Minibinder substitutions against the ribonuclease P protein component

Target, the ribonuclease P protein component: MLARDHRITRGAEYKAVVRGGSRCAAVHTVTYVVATSEDRPPRFGFIVSKQVGTAVTRNTVRRRLKAVCAEALPQVRSGADVVIRALPTAASADFAQLRAEVTRCLARRAAA

Starting binder, 80 residues: MTEAERRRERREAVLEQMFDAFMDIAYEAAQEYIRRNGAEGGEGDEEVLREAQRVHDEVMEPGFAIMEAVDRLFDAEEAQ

Backbone model:
């Protein structure tokens, strides 16, 4: 789905995005973006609230958001770091709803 | 899958789990602030939301510190 080169893997990287990133809130998600001038692939991290549901439900939501980001990769600028938070209502959202709002936020904050 | 690849996956999974847990705690602290201080649609609502964001961010600072400390412990172990 999302290749390892497109995943945030360090605590300091998560911190930089959450502390310093611009925020784009939607119905089911919040997207945080730090855009840099670095020449590297964009990277993604995900937060899924316990209120979304069971571990199985949370893993399903996380997997859907990873798929959305994999689809959106060509639209995301080099050097962007992105964290997507799933809000409690994300469990009841269909895939198209998650895709629409995440893609809109990425277009506003991380466009190539 | 090699043992090195398995260790990296476990390390990444631990980091993701920690991040989820700390962000969830910060979110709940912010929501509690809003519940205690929330307006009923009055003029103070945006100020309450801004302060709730500060609460969230303050709670997250120790969480990030723990995540970074855990990164350093794993780095040291792998450097042996």
């Amino acid at each position: 789905m999302l290749a390892r080169d497109h995943r945030i893997t360090r605590g300091a990287e998560y911190k930089a995005v959450v502390r310093g990133g611009s925020r784009c809130a939607a119905v089911h998600t919040v997207t945080y973006v730090v855009a840099t001038s670095e020449d590297r692939p964009p990277r993604f991290g995900f937060i899924v609230s316990k209120q979304v549901g069971t571990a199985v439900t949370r893993n399903t939501v996380r997997r859907r958001l990873k798929a959305v980001c994999a689809e959106a990769l060509p639209q995301v600028r080099s050097g962007a770091d992105v964290v997507i938070r799933a809000l409690p209502t994300a469990a009841s959202a269909d895939f198209a709803q998650l895709r629409a709002e995440v893609t809109r936020c990425l277009a506003r904050r991380a466009a190539a | 899958m090699t043992e090195a690849e398995r260790r990296r996956e476990r390390r990444e999974a631990v980091l993701e789990q920690m991040f989820d847990a700390f962000m969830d705690i910060a979110y709940e602290a912010a929501q509690e602030y809003i519940r205690r201080n929330g307006a009923e649609g009055g003029e103070g609502d945006e100020e309450v939301l801004r302060e709730a964001q500060r609460v969230h961010d303050e709670v997250m600072e120790p969480g990030f510190a723990i995540m970074e400390a855990v990164d350093r412990l794993f780095d040291a172990e792998e450097a042996q």

The site on the target is rich in positive charge, with Arg4, Arg7, Arg10, Lys15, Arg19, Lys50, Arg62, Lys66 and Arg85 alongside the hydrophobic Tyr14, Val18 and Ile47. The binder meets it with two helices. Helix 1 runs from target Arg4 and Thr9 across to the stretch from Ile47 to Gln51, while helix 2 lies against the target helix that carries Gly11 through Arg19.

All structures and outcomes here are a model's predictions, and none comes from an experiment. Each round makes substitutions in the parent, the best design up to that point.

Round 1. With Met23Tyr and Asp24Ser in helix 1, predicted affinity rises, and the variant becomes the parent. Met23 rests on target Val18 and Ile47 and hydrogen-bonds through its backbone to Arg85, whereas Tyr23 lies against Ile47 and Arg85. Asp24 bonds to target Ser49. Ser24 bonds instead to the backbone of target Lys50, and through its own backbone to Gln51. The small hydroxyl may suit this stretch better, but this round alone cannot separate the two substitutions.

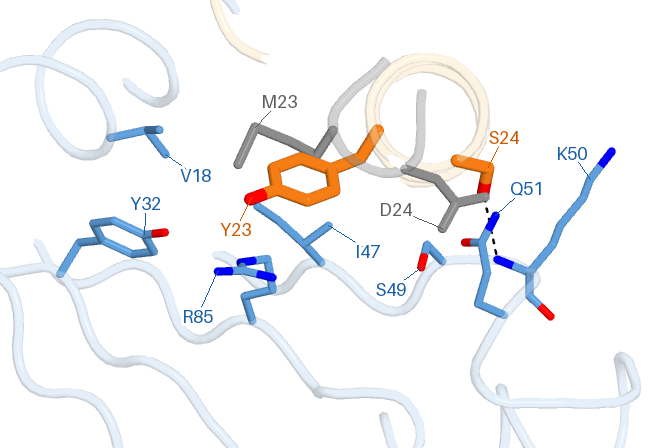
Met23Tyr and Asp24Ser, with old side chains in gray, new ones in orange, and target residues including Ile47, Lys50, Gln51 and Arg85 in blue. Each close-up shows one of several predicted models, with close polar atoms joined by dashes; some don't hold up in repeat predictions, and the text doesn't count them.

Round 2. Asp20Met, in helix 1, makes the design far less likely to bind, by the model, and is dropped. Asp20 hydrogen-bonds to the backbone of target Val48 and forms a salt bridge with target Arg62. Methionine has no carboxylate for either job, which probably explains why the model can no longer place the binder reliably.

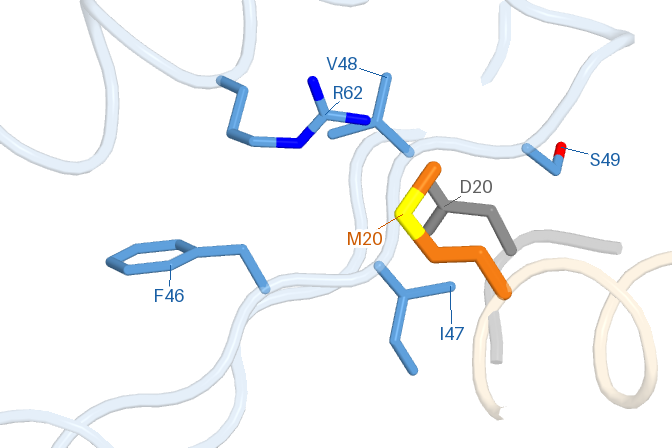
Asp20Met beside target Val48, Ser49 and Arg62.

Round 3. Phe19Ala, in helix 1, brings a large rise in predicted affinity and is carried forward. Phe19 presses against target Tyr14 and Ile47, which alanine only grazes. On binder helix 2, however, Phe64 gains contact with target Tyr14, and Met67 with target Gly11 and Tyr14. A plausible reading is that the ring at position 19 crowds the interface and its removal lets the other helix settle.

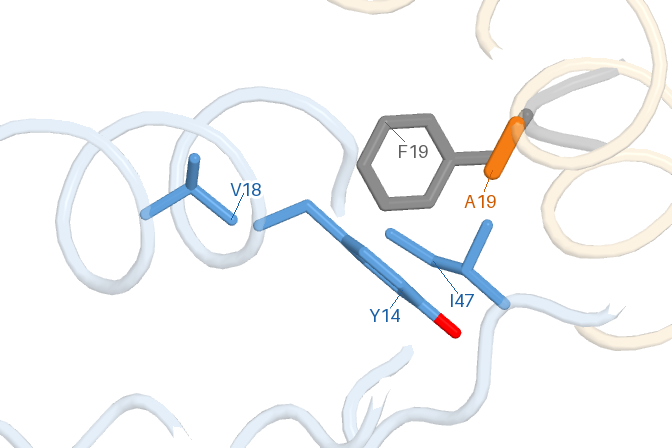
Phe19Ala with target Tyr14, Val18 and Ile47.

Round 4. Ser24Asp restores the starting residue, and predicted affinity falls. Aspartate still touches target Lys50 but lacks the hydrogen bonds that serine makes with Lys50 and Gln51. Nearby, binder Glu28 loses its bond to target Gln51, and binder Tyr27 leaves target Pro88. Charge alone would suggest an acid beside a lysine, so local hydrogen-bond geometry seems to matter more. Ser24 stays, and it probably contributes to the gain in round 1.

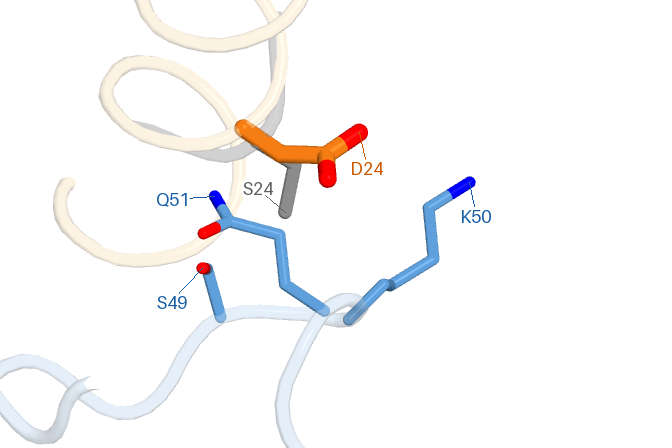
Ser24Asp next to target Ser49, Lys50 and Gln51.

Round 5. Arg8Met and Glu16Val, both in helix 1, leave predicted affinity about where it is, and neither is kept. Met8 removes a positive charge from beside target Arg4 while contacting Arg4 and Thr9. Val16 gives up the glutamate's salt bridges to target Arg62 and Lys66 and hardly reaches the surface. Relief of repulsion may offset lost attraction, or both changes may matter little.

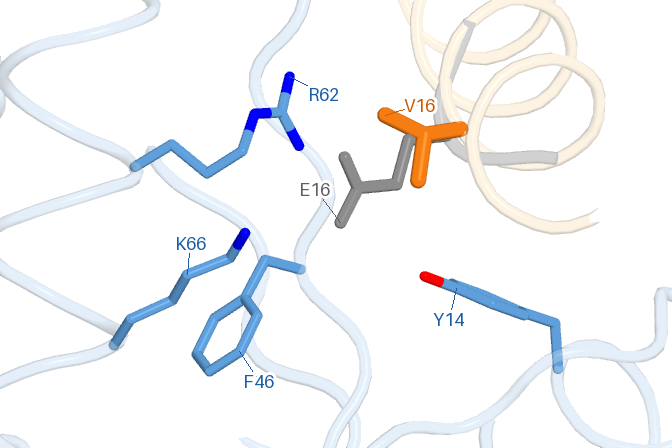
Glu16Val with target Tyr14, Arg62 and Lys66.

Round 6. Asp20Tyr, Ser24Trp and Asp71Gln go in together, and predicted affinity falls steeply. In the parent, these positions hydrogen-bond to the target backbone: Asp20 at Val48, Ser24 at Lys50, and Asp71, on helix 2, at Gly11 and Ala12. The variant has no dependable modelled complex. Larger side chains probably disrupt these close polar contacts, though the blame cannot be divided among them. The parent stands.

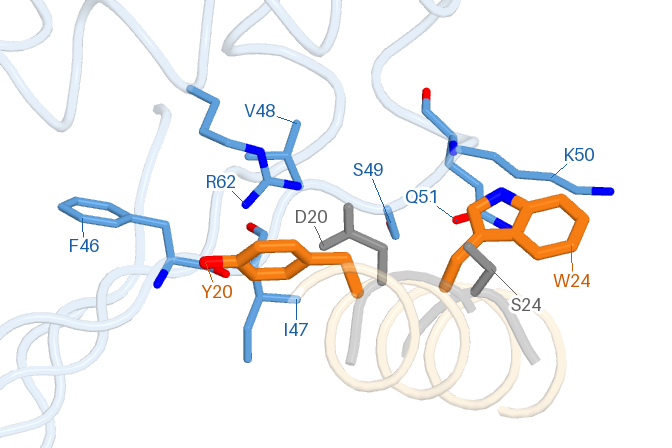
Asp20Tyr and Ser24Trp, with the variant laid onto the parent's pose, near target Val48, Lys50, Gln51 and Arg62.

Round 7. A design carrying Arg11Phe and Phe64Leu is less likely to bind, by the model, and is set aside. Phe11 removes a like charge near target Arg10, but it loses the arginine's bond to the backbone of target Thr9 and finds no lasting contact. Leu64 still meets target Lys15, Val18 and Arg19 but, unlike phenylalanine, misses Tyr14. Binder Ser24 also loses its bond to target Lys50. Either substitution could account for the decline.

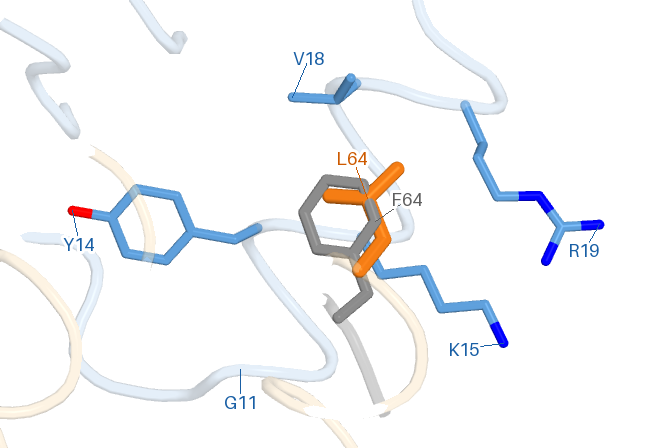
Phe64Leu against target Tyr14, Lys15, Val18 and Arg19.

Round 8. Arg8Glu, Ser24Asn and Asp71Glu produce a large fall in predicted affinity, so the parent is unchanged. The model finds no convincing placement from which to read new contacts. Glu8 might be expected to suit target Arg4, while the other substitutions lengthen side chains that bond to the target backbone at Lys50, Gly11 and Ala12. Poorer geometry is a possible cause. Added negative charge is evidently not enough, even on this basic surface.

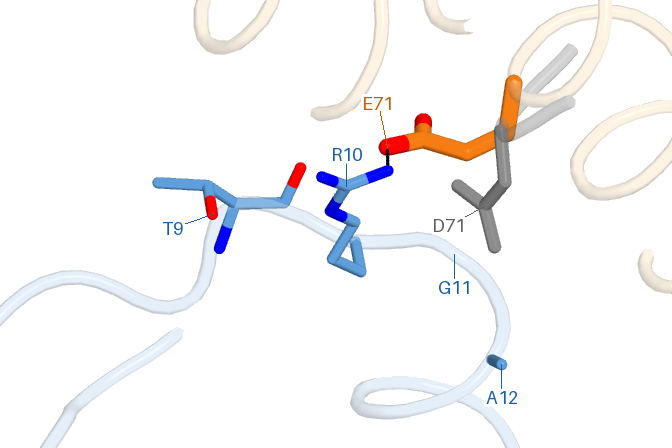
Asp71Glu beside target Arg10, Gly11 and Ala12.

Round 9. After Phe64Trp, in helix 2, the design is about as likely to bind as the parent, by the model. Tryptophan keeps the contacts with target Tyr14, Lys15 and Val18 and loses the one with Arg19. This patch appears to accept a larger aromatic ring without rewarding it, and the parent keeps Phe64.

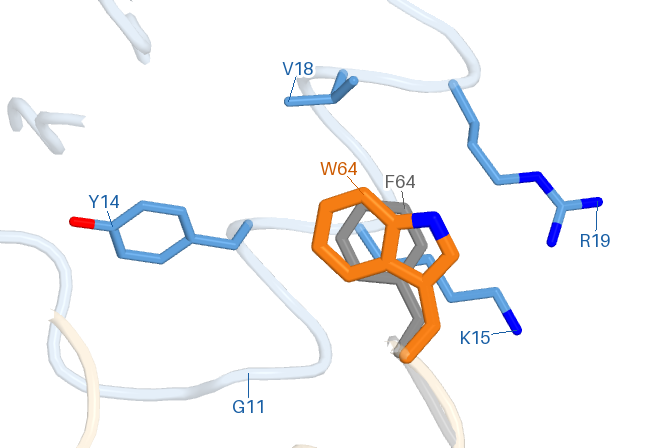
Phe64Trp with target Tyr14, Lys15, Val18 and Arg19.

Round 10. Gln53Ser, in helix 2, makes no appreciable difference to predicted affinity and is not adopted. Glutamine only brushes target Arg23, and serine makes no persistent contact. The result fits a position at the edge of the interface with little to lose.

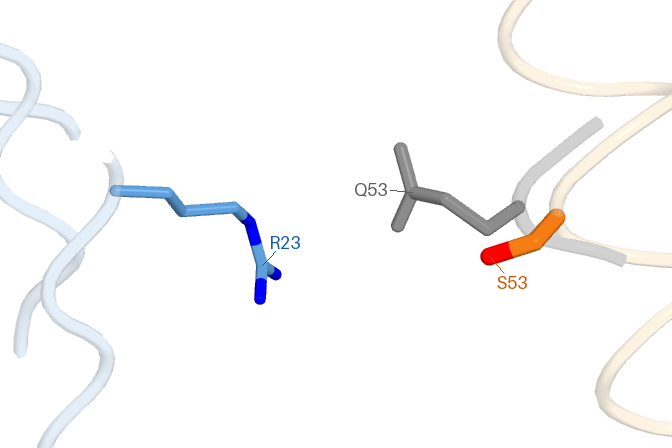
Gln53Ser and target Arg23.

Round 11. With Glu61Tyr, in helix 2, predicted affinity falls sharply. Glu61 forms salt bridges with target Lys15 and Arg19. Tyrosine can lie against Arg19 but has no charge to pair with either residue. The negative charge seems to be what counts here, and Glu61 is retained.

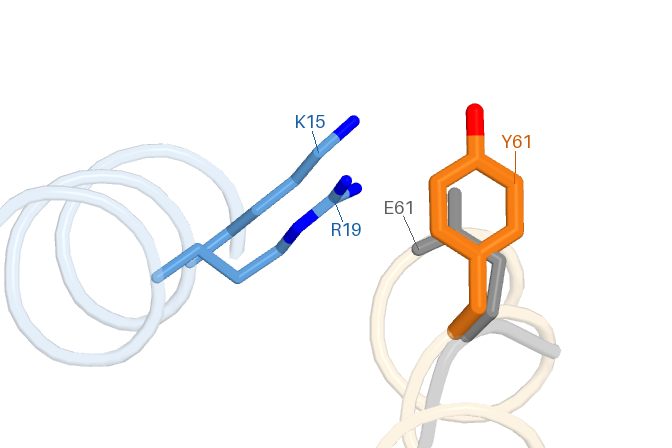
Glu61Tyr near target Lys15 and Arg19.

Round 12. Leu15Tyr with Glu61Trp is far less likely to bind, by the model, and both are discarded. On helix 1, Tyr15 keeps the leucine's contacts with target Thr9, Arg10 and Tyr14 and adds Gly11. Trp61 touches target Arg19 but forfeits the salt bridges. Given round 11, that loss could explain the whole result, so the effect of Tyr15 remains unknown.

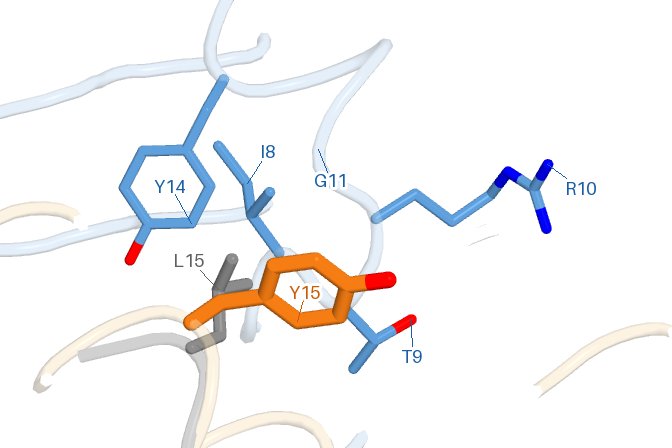
Leu15Tyr among target Thr9, Arg10, Gly11 and Tyr14.

Round 13. Leu15Thr raises predicted affinity and gives a new parent. Threonine preserves the contacts with target Thr9, Arg10 and Tyr14 and adds a hydrogen bond to the backbone of Thr9, while binder Arg11 loses its own bond to that backbone. Threonine carries both a methyl and a hydroxyl, so it probably fits a spot that offers packing surface next to an exposed peptide group.

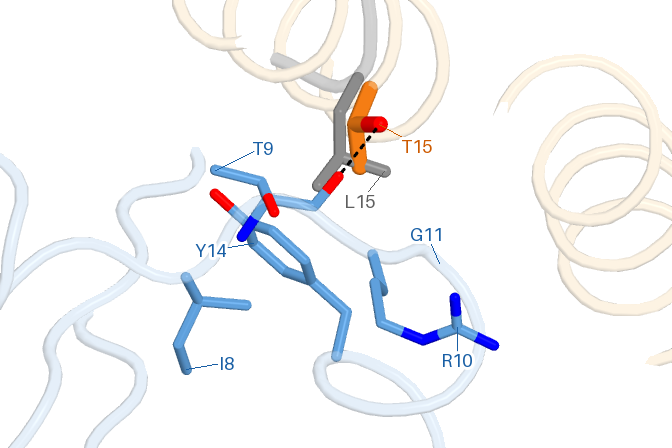
Leu15Thr among target Thr9, Arg10 and Tyr14.

Round 14. Asp71Leu sends predicted affinity far down and is rejected. Asp71 bonds to the backbone of target Gly11 and Ala12, at the start of a helix, where free amide groups typically welcome a carboxylate. A leucine side chain cannot accept those bonds, and the binder's modelled position becomes uncertain. This single substitution suggests that losing Asp71 also contributes in rounds 6 and 8.

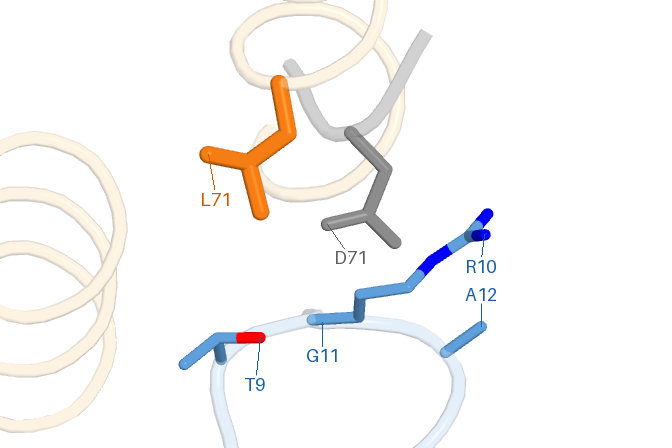
Asp71Leu beside target Arg10, Gly11 and Ala12.

Round 15. The Asp20Leu variant is less likely to bind, by the model, so Asp20 stays. Leucine sits against target Val48, Ser49 and Lys50, but the bond to the Val48 backbone and the salt bridge to Arg62 are gone. Binder Glu16 also stops packing against target Arg62. As in round 2, nonpolar contact seems a poor exchange for the carboxylate. The contacts do not explain why the penalty is smaller here, and the parents differ.

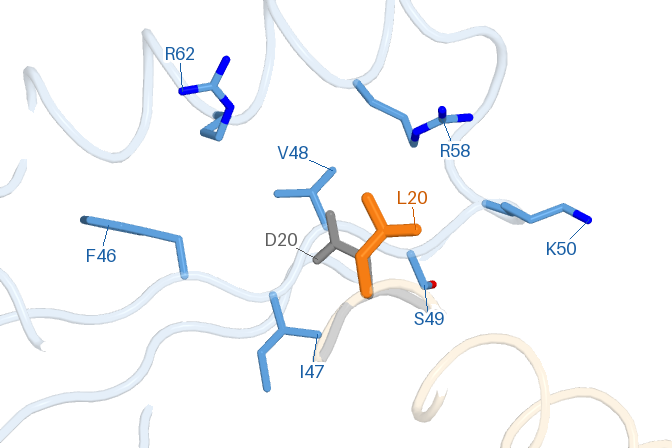
Asp20Leu with target Val48, Ser49, Lys50 and Arg62.

Round 16. When Glu9Asp, Tyr23Met and Phe64Trp are combined, predicted affinity rises, and all three are kept. On helix 1, Glu9 has no stable partner, whereas Asp9 forms salt bridges with target Arg4 and Arg7. Met23 holds the contacts with target Ile47 and Arg85 and regains its backbone bond to Arg85. Trp64 covers the same target residues as Phe64. Elsewhere, binder Glu12 pairs with target Lys66 and binder His56 bonds to target Arg85, while binder Glu5 loses a salt bridge to target Arg4. Trp64 alone is neutral in round 9, which points toward Asp9 or Met23, but neither is tested alone.

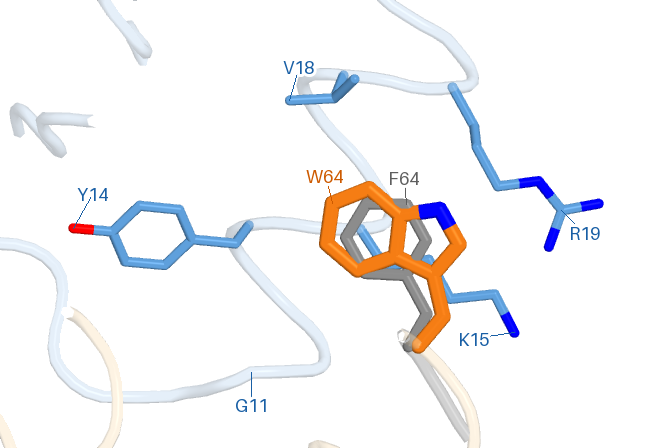
Phe64Trp against target Gly11, Tyr14, Lys15, Val18 and Arg19.

The round 16 design is the best overall and is far more likely to bind than the start, by the model. Its net substitutions are Glu9Asp, Leu15Thr, Phe19Ala, Asp24Ser and Phe64Trp.

Final binder: MTEAERRRDRREAVTEQMADAFMSIAYEAAQEYIRRNGAEGGEGDEEVLREAQRVHDEVMEPGWAIMEAVDRLFDAEEAQ

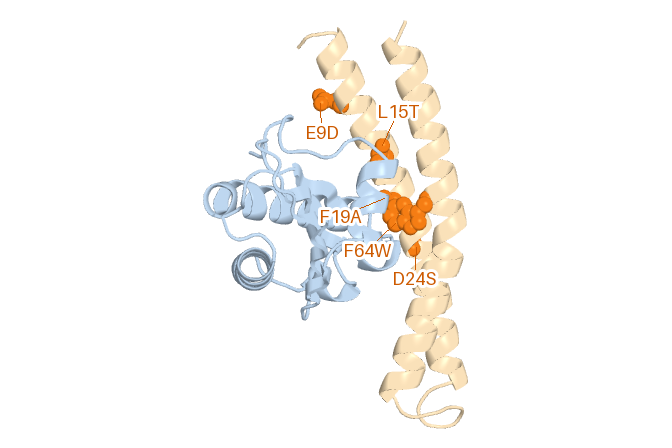
The whole final complex, with the target in pale blue, the binder in pale orange and side chains that differ from the start as orange spheres.

The predictions favor a binder that meets this target's exposed backbone with short polar side chains. Asp20 does so at target Val48, Asp71 at target Gly11 and Ala12, and Thr15 at target Thr9. Serine is preferred to aspartate at position 24, beside target Lys50 and Gln51. Acids are favored where they reach a basic partner, notably Glu61 by target Arg19, Asp20 by target Arg62, and possibly Asp9 by target Arg4 and Arg7.

Around target Tyr14, the model prefers a small residue at binder position 19 and accepts either phenylalanine or tryptophan at 64. The things to avoid, on these predictions, are a bulky ring at 19, hydrophobic replacements for the acids at 20, 61 and 71, and negative charge added without regard to fit.